# Fitting a minibinder to a greasy patch on an eCIS core domain protein

A surface made mostly of leucine, isoleucine and aromatic rings poses a problem of shape. Nonpolar side chains gain from being buried together, but they offer little of the directional bonding that tells a partner where to sit. Our target, an eCIS core domain-containing protein from Bacteroidota, presents such a patch, with lysines along its border.

The target sequence is: MNYFRIKENSFIARLAAGKLRAKNVAMVIGRTIYLYGVTSPAFLADEHWVRHELKHIEQYQRYGVLKFLFKYLVQSIKHGYYNNPLEKEARAAENDAAILARFVLKPKDQGQV

The starting binder, 89 residues long, is: FFEFDENADSDEEILKEAKRIEKRIEEIEEIAKKGELTKENKYEAVFLFYLAGLLYLKVINGDPELRDFVRKLLKRIFIFAILNVALDQ

The two are predicted to dock like this:
């Protein structure tokens, strides 16, 4: 069974939100989905969004973290964000009903300040 | 063989390469601040990110001070690439 983690109030996601002038951002690095402007319950309720980000985790596992990031950035220069083949794959996965069943959310360790 | 065979295998050689990468990314950051970042600059920054990543893998179990230097450099280049390559316009 595959797994993923969520981290709320991420610094890097906050920088991305500022650059994009977006209220809500999710960014995947490795197995972790970094959120800004959205809570874990709200993110998890948006199943198409969750499927999108889980596909990125599968892509990280296919290539390894460093090679995936390198490939992603190169493809963004070549094709732009929307036409990046890795983003096209993630958007196609929004309709993959099976992807959620392939992943288990690891419990949030935070309960303390 | 088990050991990783690269041109920058010693701590001294790794530090030299990391400082060369640092100098070059600083130059590219200055270009970006002027609003003059070119497509070629973007490819170079992505390459510097990849090279810094390879250097970090070499030091992950090594000297803590060198590891921390390379980790901070890698983070700096990663943030630059996200903001100026992946998310730009």
């Amino acid at each position: 069974m595959n797994y993923f983690r969520i981290k709320e109030n991420s610094f890097i996601a906050r920088l991305a939100a500022g650059k994009l002038r977006a209220k809500n951002v999710a960014m995947v690095i490795g197995r972790t989905i970094y959120l800004y402007g959205v809570t874990s319950p709200a993110f998890l309720a948006d199943e198409h969004w969750v499927r999108h980000e889980l596909k990125h985790i599968e892509q990280y596992q296919r290539y390894g973290v460093l090679k995936f990031l390198f490939k992603y950035l190169v493809q963004s220069i070549k094709h732009g964000y929307y036409n990046n083949p890795l983003e096209k794959e993630a958007r196609a996965a929004e309709n993959d009903a099976a992807i959620l069943a392939r992943f288990v959310l690891k419990p949030k360790d935070q309960g303390q300040v | 063989f088990f050991e990783f065979d690269e041109n920058a295998d010693s701590d001294e050689e790794i530090l030299k390469e990391a400082k060369r990468i640092e100098k070059r990314i600083e130059e590219i950051e200055e270009i970006a601040k002027k609003g003059e970042l070119t497509k070629e600059n973007k490819y170079e920054a992505v390459f510097l990110f990849y090279l810094a990543g390879l250097l970090y893998l070499k030091v992950i179990n090594g000297d803590p001070e060198l590891r921390d230097f390379v980790r901070k450099l890698l983070k700096r280049i990663f943030i630059f690439a996200i903001l100026n390559v992946a998310l730009d316009q």

In the starting model, binder helix 2 lies along the target helix bearing Leu66, Phe70, Leu73 and Ile77. Helix 3 and the loop after it reach toward target Met27, Ile29 and the stretch from Leu15 to Leu20.

All structures here are computed, and every verdict on binding is a prediction drawn from a modeled interface, with nothing measured. Each design makes replacements in the binder and is compared with the parent sequence, meaning the best one so far.

## The C-terminal loop and the middle of helix 2

Q: What does Leu87 to Met do?

A: It brings a predicted loss. Leu87 rests against target Ala16, Lys19 and Leu20. Methionine keeps Ala16 and Leu20 but lets go of Lys19, and binder Asp88 loses its salt bridge to that lysine. The more flexible side chain may hold the loop less firmly.

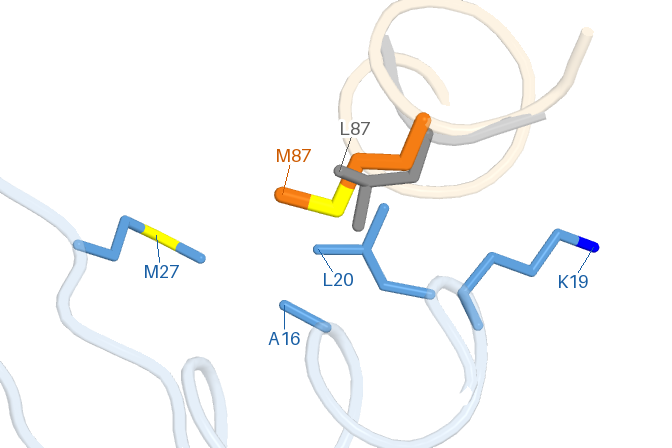
Leu87 to Met near target Ala16, Lys19, Leu20 and Met27, with the old side chain gray, the new one orange and target residues blue. These views use one predicted model apiece and draw its polar contacts as dashes; the text follows the consensus of the predictions, so the two can differ.

Q: How do Val46 to Pro and Ile79 to Val fare together?

A: The predicted loss is large, and the binder cannot be placed reliably. In the parent sequence, Val46 sits on target Phe70 and Leu73, while Ile79 only grazes Ile12 and Leu15. Proline within a helix is suspect, though this pair cannot settle the blame.

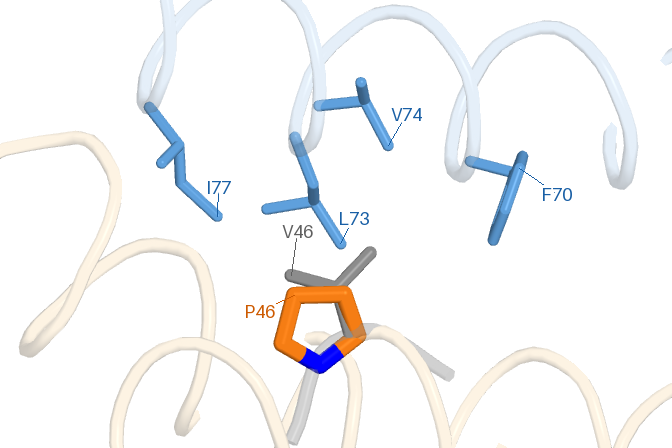
Val46 to Pro beside target Phe70, Leu73, Val74 and Ile77.

Q: What about Val46 to Leu, Phe47 to Ile and Leu83 to Tyr?

A: These give a large predicted loss, with no dependable bound arrangement. Both helices are altered: Val46 and, faintly, Phe47 meet target Phe70, while Leu83 contacts target Leu15 and makes a backbone hydrogen bond to Lys19. Any of the new shapes could be responsible.

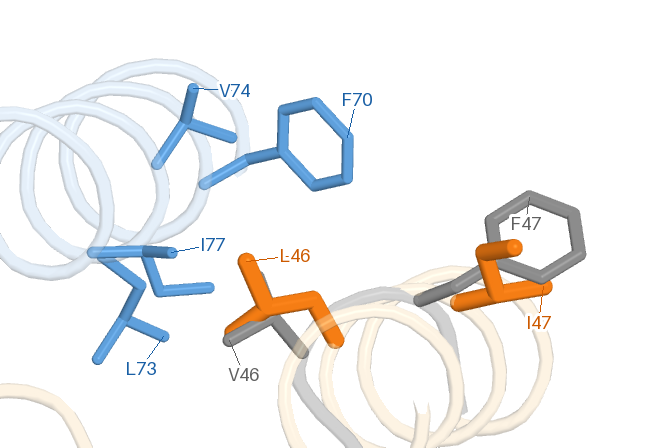
Val46 to Leu and Phe47 to Ile, with target Phe70, Leu73, Val74 and Ile77.

Q: What happens with Val46 to Pro alone?

A: By itself it causes a large predicted loss, again leaving the binder's position uncertain. Proline lacks the amide hydrogen needed for helical hydrogen bonding, so it probably distorts helix 2 just where it meets target Phe70 and Leu73.

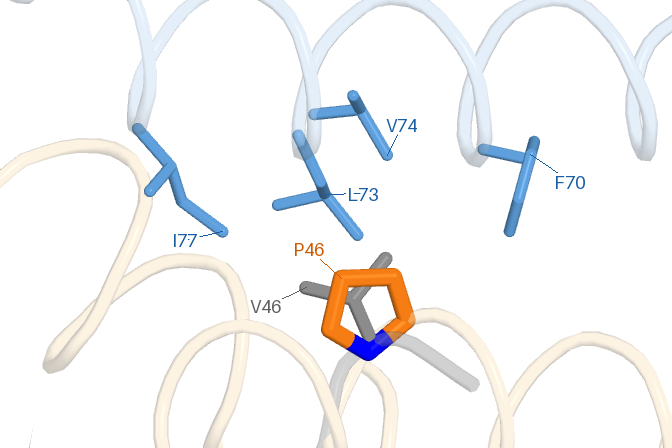
Val46 to Pro, drawn with target Phe70, Leu73, Val74 and Ile77.

Q: What comes of Tyr43 to Phe with Phe47 to Met?

A: The result is a predicted gain, and this becomes the parent sequence. Phe43 keeps the contact with target Ile77 without the hydroxyl. Met47 settles against target Phe70, which the old ring only brushed. A pliable chain may fit there better, but the credit belongs to the pair.

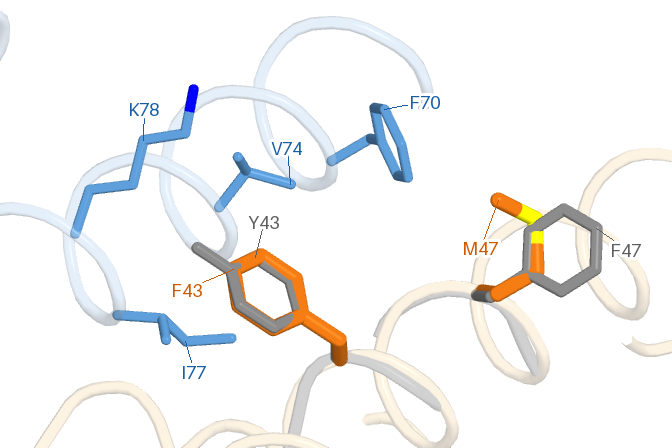
Tyr43 to Phe and Phe47 to Met near target Phe70, Val74, Ile77 and Lys78.

Q: Where does Asp88 to Pro lead?

A: To a predicted loss. Proline finds nonpolar contacts with target Leu20 and Tyr81, but gives up aspartate's salt bridge to target Lys19. The backbone hydrogen bond from binder Leu83 to that lysine also goes. In this parent sequence, the new contacts apparently fail to cover the cost.

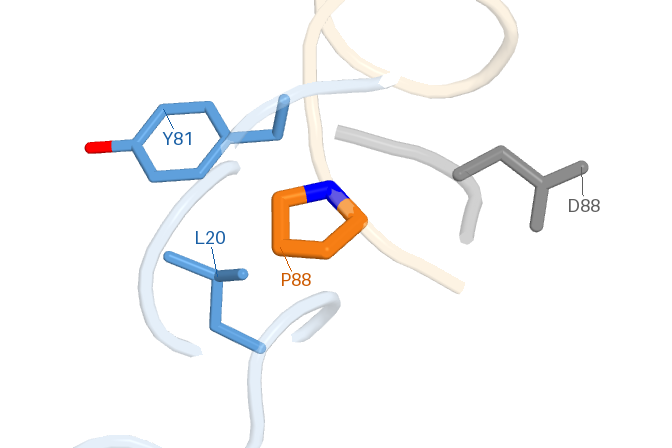
Asp88 to Pro with target Leu20 and Tyr81, the old binder overlaid on the new pose.

Q: How does the loop respond to Leu87 to Ile and Gln89 to Arg?

A: A large loss is predicted. Ile87 retains target Ala16, Lys19 and Leu20. Where Gln89 skimmed target Gly80, arginine lies against Tyr81 and hydrogen bonds to it, and binder Ile82 firms up on target Met27. These contacts look favorable and do not explain the outcome.

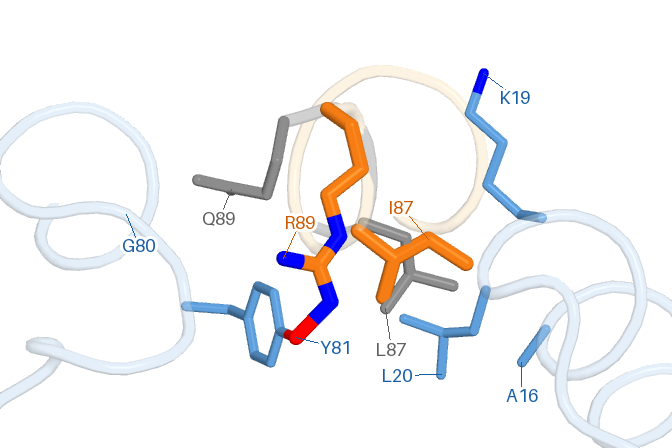
Leu87 to Ile and Gln89 to Arg among target Ala16, Lys19, Leu20, Gly80 and Tyr81.

## The edges of the helical face and positions beyond it

Q: What follows from Tyr50 to Trp, Leu54 to Ile and Ile82 to Ala?

A: A large predicted loss follows, and no trustworthy placement emerges. Tyr50 covered target Leu66 and Phe70, Leu54 met Leu66, and Ile82 lightly touched Met27. A bigger ring could crowd the interface, or the other replacements could weaken the binder's fold; the effects cannot be separated.

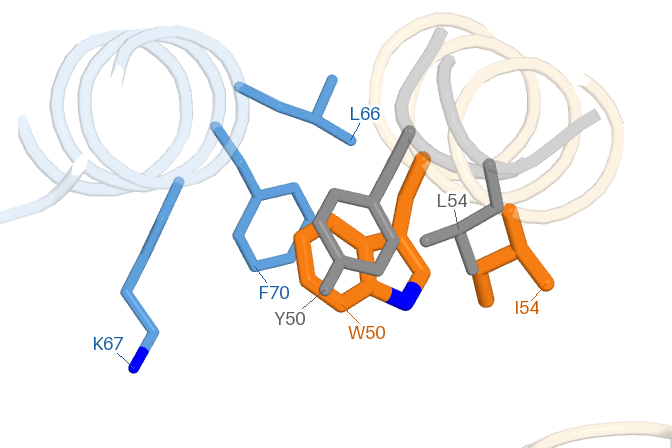
Tyr50 to Trp and Leu54 to Ile beside target Leu66, Lys67 and Phe70.

Q: What is the effect of Lys42 to Ala?

A: It produces a large predicted loss. Alanine still reaches target Ile77, and binder Ile79 picks up Ile12, but binder Val85 slips off target Leu73. Lysine's long hydrocarbon stem may cover Ile77 and steady the helices in a way a methyl group cannot.

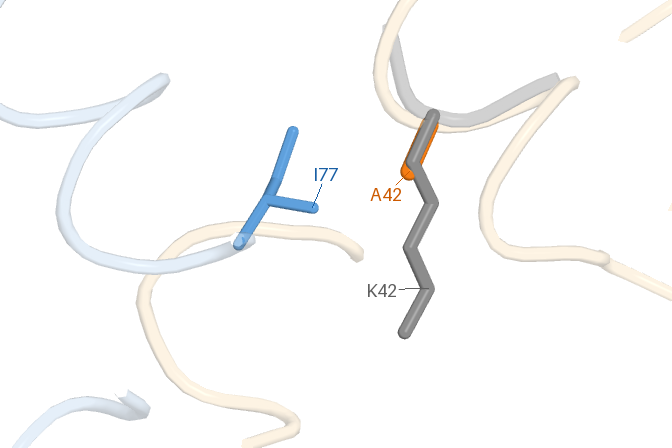
Lys42 to Ala next to target Ile77.

Q: What does Lys19 to Glu do in the binder's own helix 1?

A: This charge reversal leads to a predicted loss. Neither side chain stays in touch with the target, so the contacts offer no explanation. An effect on the binder's internal charge balance is possible.

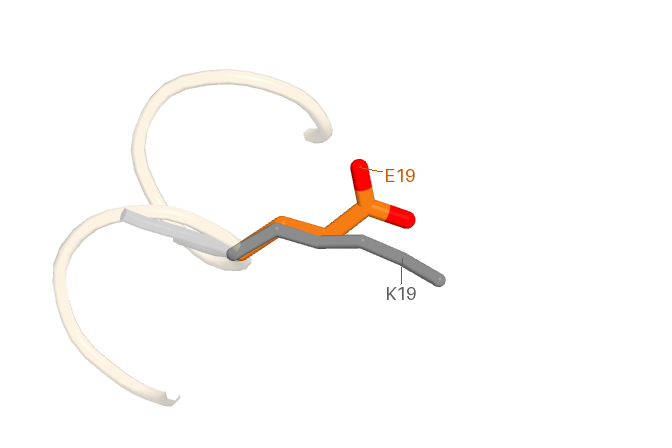
Binder Lys19 to Glu, with no target residue near enough to draw.

Q: And Leu51 to Tyr, in helix 2?

A: Here there is a predicted gain, and Tyr51 joins the parent sequence. Neither leucine nor tyrosine makes lasting contact with the target. The ring might help brace helix 2 within the binder, but the interface itself shows no cause.

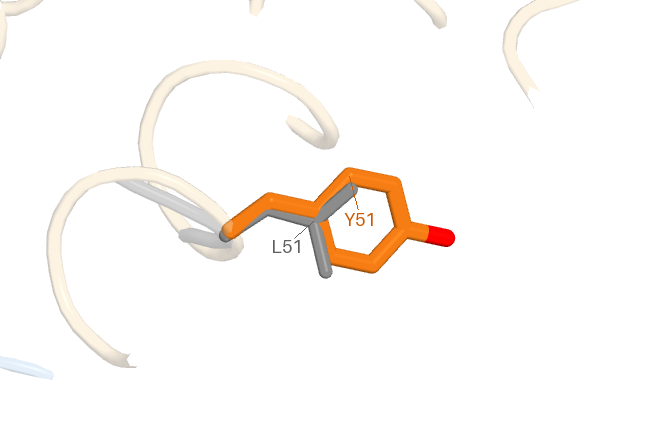
Leu51 to Tyr, with no target residue within drawing range.

## Helix 2 against target Phe70 and Ile77

Q: How do Phe43 to Asn, Tyr50 to Lys and Asp88 to Thr turn out?

A: Together they bring a large predicted loss, leaving the complex poorly defined. The rings that covered target Ile77, Leu66 and Phe70 give way to polar groups, and the charge that paired with target Lys19 disappears. Each plausibly contributes.

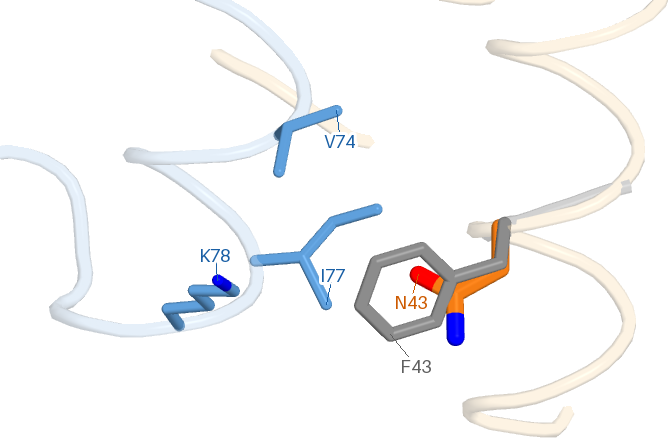
Phe43 to Asn near target Val74, Ile77 and Lys78, with the variant overlaid on the earlier design's pose.

Q: What about Phe43 to Leu with Tyr50 to Phe?

A: The predicted loss is again large. Leu43 hardly reaches target Ile77, whereas Phe50 keeps tyrosine's contacts with Leu66 and Phe70. That points toward the missing ring at 43, although removing the hydroxyl at 50 may matter too.

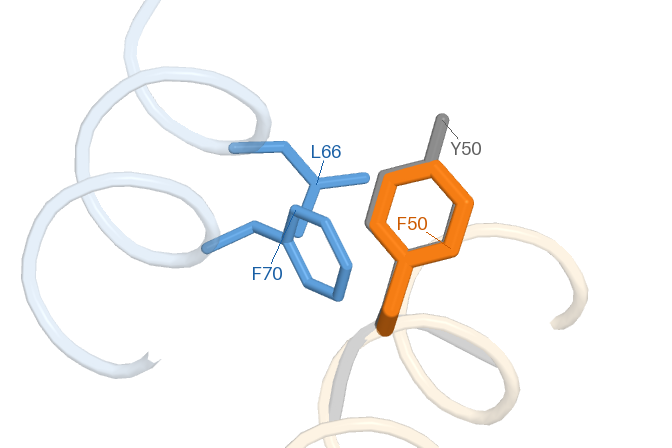
Tyr50 to Phe against target Leu66 and Phe70.

Q: What does Val46 to Leu do on its own?

A: It is enough for a large predicted loss. Leucine still meets target Phe70 and Leu73, but its neighbors shift. Binder Phe49 trades target Leu66 and Leu73 for Phe70, and Tyr50 loses Leu66. The extra bulk seems to wedge the helices out of alignment.

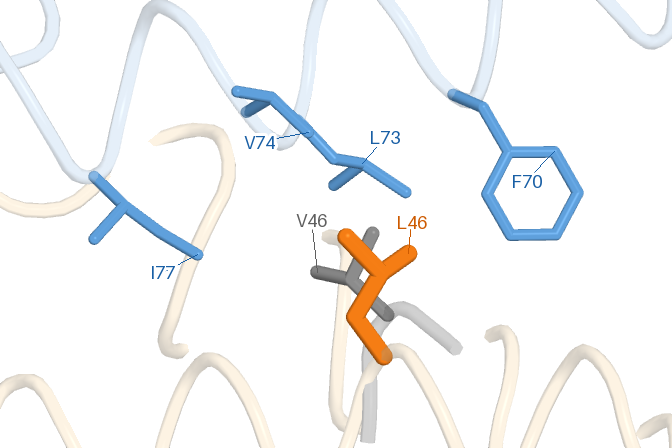
Val46 to Leu among target Phe70, Leu73, Val74 and Ile77.

## The terminal loops and their neighboring helices

Q: Does Phe4 to Tyr matter?

A: Predicted binding is essentially unchanged, and the parent sequence stays. Neither ring engages the target consistently. Far along the chain, binder Asp88 and Gln89 draw closer to target Lys19 and Gly80 respectively, with no evident benefit.

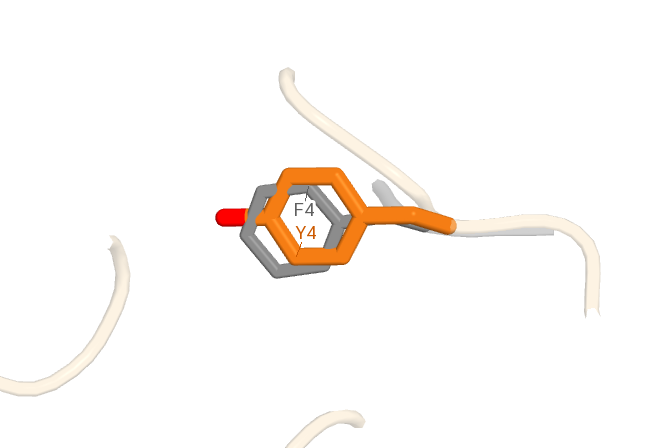
Phe4 to Tyr, with no target residue close enough to show.

Q: What results from Leu54 to Ala and Leu87 to Phe?

A: The pair yields a predicted loss. Position 54 only skims target Leu66 either way. Phe87 keeps leucine's partners and adds target Tyr81. Nearby, binder Val85 gains a backbone hydrogen bond to target Ser76, while Ala86 leaves Tyr72. The ring may displace the end of helix 3, or Ala54 may support the fold less well.

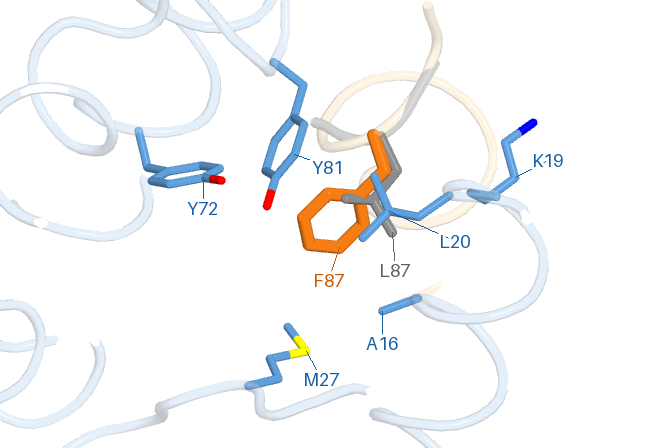
Leu87 to Phe with target Ala16, Lys19, Leu20, Met27, Tyr72 and Tyr81.

Q: How do Val46 to Ala, Ile79 to Val and Asp88 to Pro combine?

A: They deliver a predicted gain, and all enter the parent sequence. Ala46 keeps target Phe70 and Leu73. Val79 eases off target Ile12, only brushing it and Leu15. Pro88 exchanges the salt bridge with target Lys19 for Leu20 and Tyr81.

Smaller side chains may let the helices seat closer, which would fit the trouble with Leu46. Yet Pro88 alone was a predicted loss in an earlier parent sequence, so context seems to matter, and no single replacement can claim the gain.

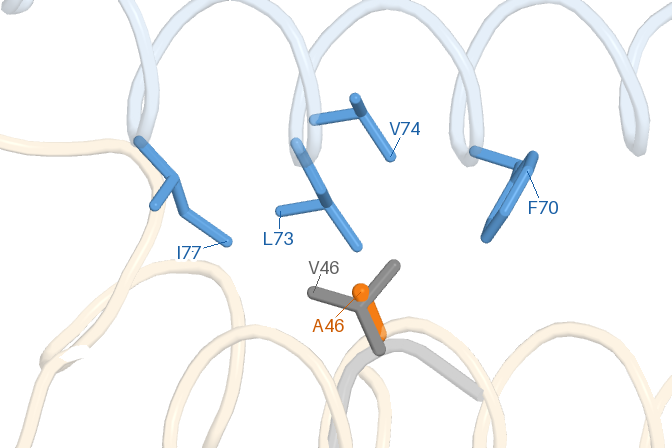
Val46 to Ala beside target Phe70, Leu73, Val74 and Ile77.

Q: What do Asn84 to His and Gln89 to Arg bring?

A: A predicted loss. Both original residues graze target Lys19. His84 drifts out of contact, while Arg89 makes a backbone hydrogen bond to Lys19 and lies against it and target Arg21. Repulsion between the arginines may offset those additions.

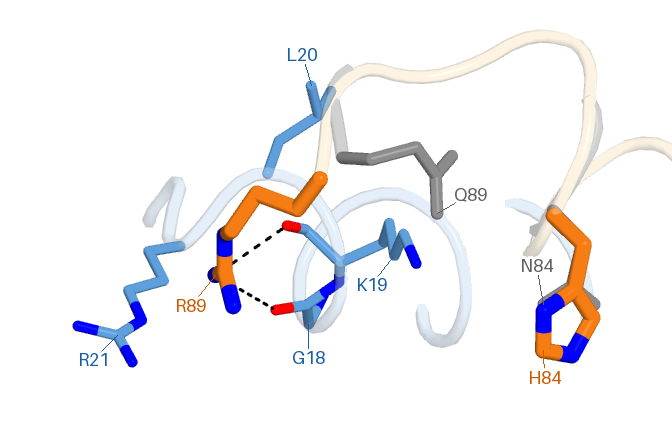
Gln89 to Arg and Asn84 to His near target Gly18, Lys19, Leu20 and Arg21.

Q: How about Ala81 to Asn, Leu87 to Ile and Gln89 to Arg?

A: This design also shows a predicted loss. Asn81 stays on target Leu73, Ile87 keeps leucine's partners, and Arg89, like glutamine, only brushes target Lys19. Binder Phe78 gains target Ile12, but Pro88 loses Leu20. Placing a polar amide against Leu73 may be costly, though the loop replacements are suspects too.

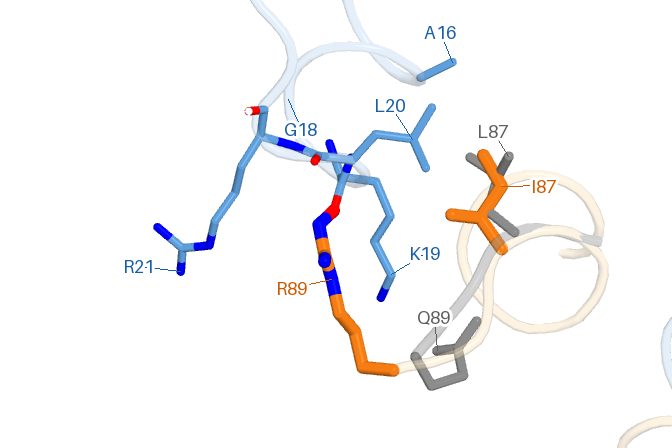
Leu87 to Ile and Gln89 to Arg with target Ala16, Gly18, Lys19, Leu20 and Arg21.

## The whole interface

The best design carries Tyr43 to Phe, Val46 to Ala, Phe47 to Met, Leu51 to Tyr, Ile79 to Val and Asp88 to Pro. It shows a large predicted gain over the start, and its interface is modeled with confidence.

Its sequence is: FFEFDENADSDEEILKEAKRIEKRIEEIEEIAKKGELTKENKFEAAMLFYYAGLLYLKVINGDPELRDFVRKLLKRIFVFAILNVALPQ

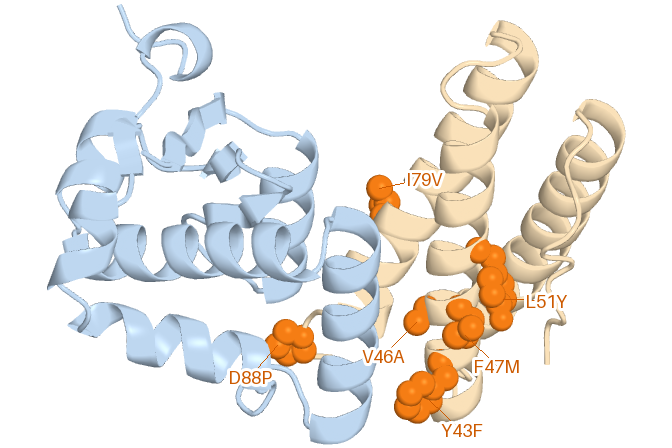
The final complex, with the target pale blue, the binder pale orange and side chains that differ from the start as orange spheres.

The predictions favor a closely fitted nonpolar face. On helix 2, that means a small residue at 46, facing target Phe70 and Leu73, with Met47, Phe49 and Tyr50 spread over the stretch from Leu66 to Leu73. Target Ile77 is covered by the long side chains of Lys39 and Lys42 and an aromatic ring at 43. Away from the interface, Tyr51 and the binder's own Lys19 are preferred for unclear reasons.

On helix 3, Phe78 and Ile82 supply nonpolar bulk against target Ile29 and Met27, while compact Ala81 and Val85 meet Leu73. Leu83 and Ala86 add backbone hydrogen bonds to target Lys19 and Ser76. In the loop, leucine is favored at 87, against target Ala16, Lys19 and Leu20, and proline at 88 is favored only alongside the other replacements.

The models argue against proline or leucine at 46, alanine at 42 and methionine at 87. Less certainly, since these were tested only in combination, they disfavor losing the ring at 43, putting polar side chains on the nonpolar face and placing arginine at 89. Added contacts often accompany predicted losses here, so the fit of the whole face appears to matter most.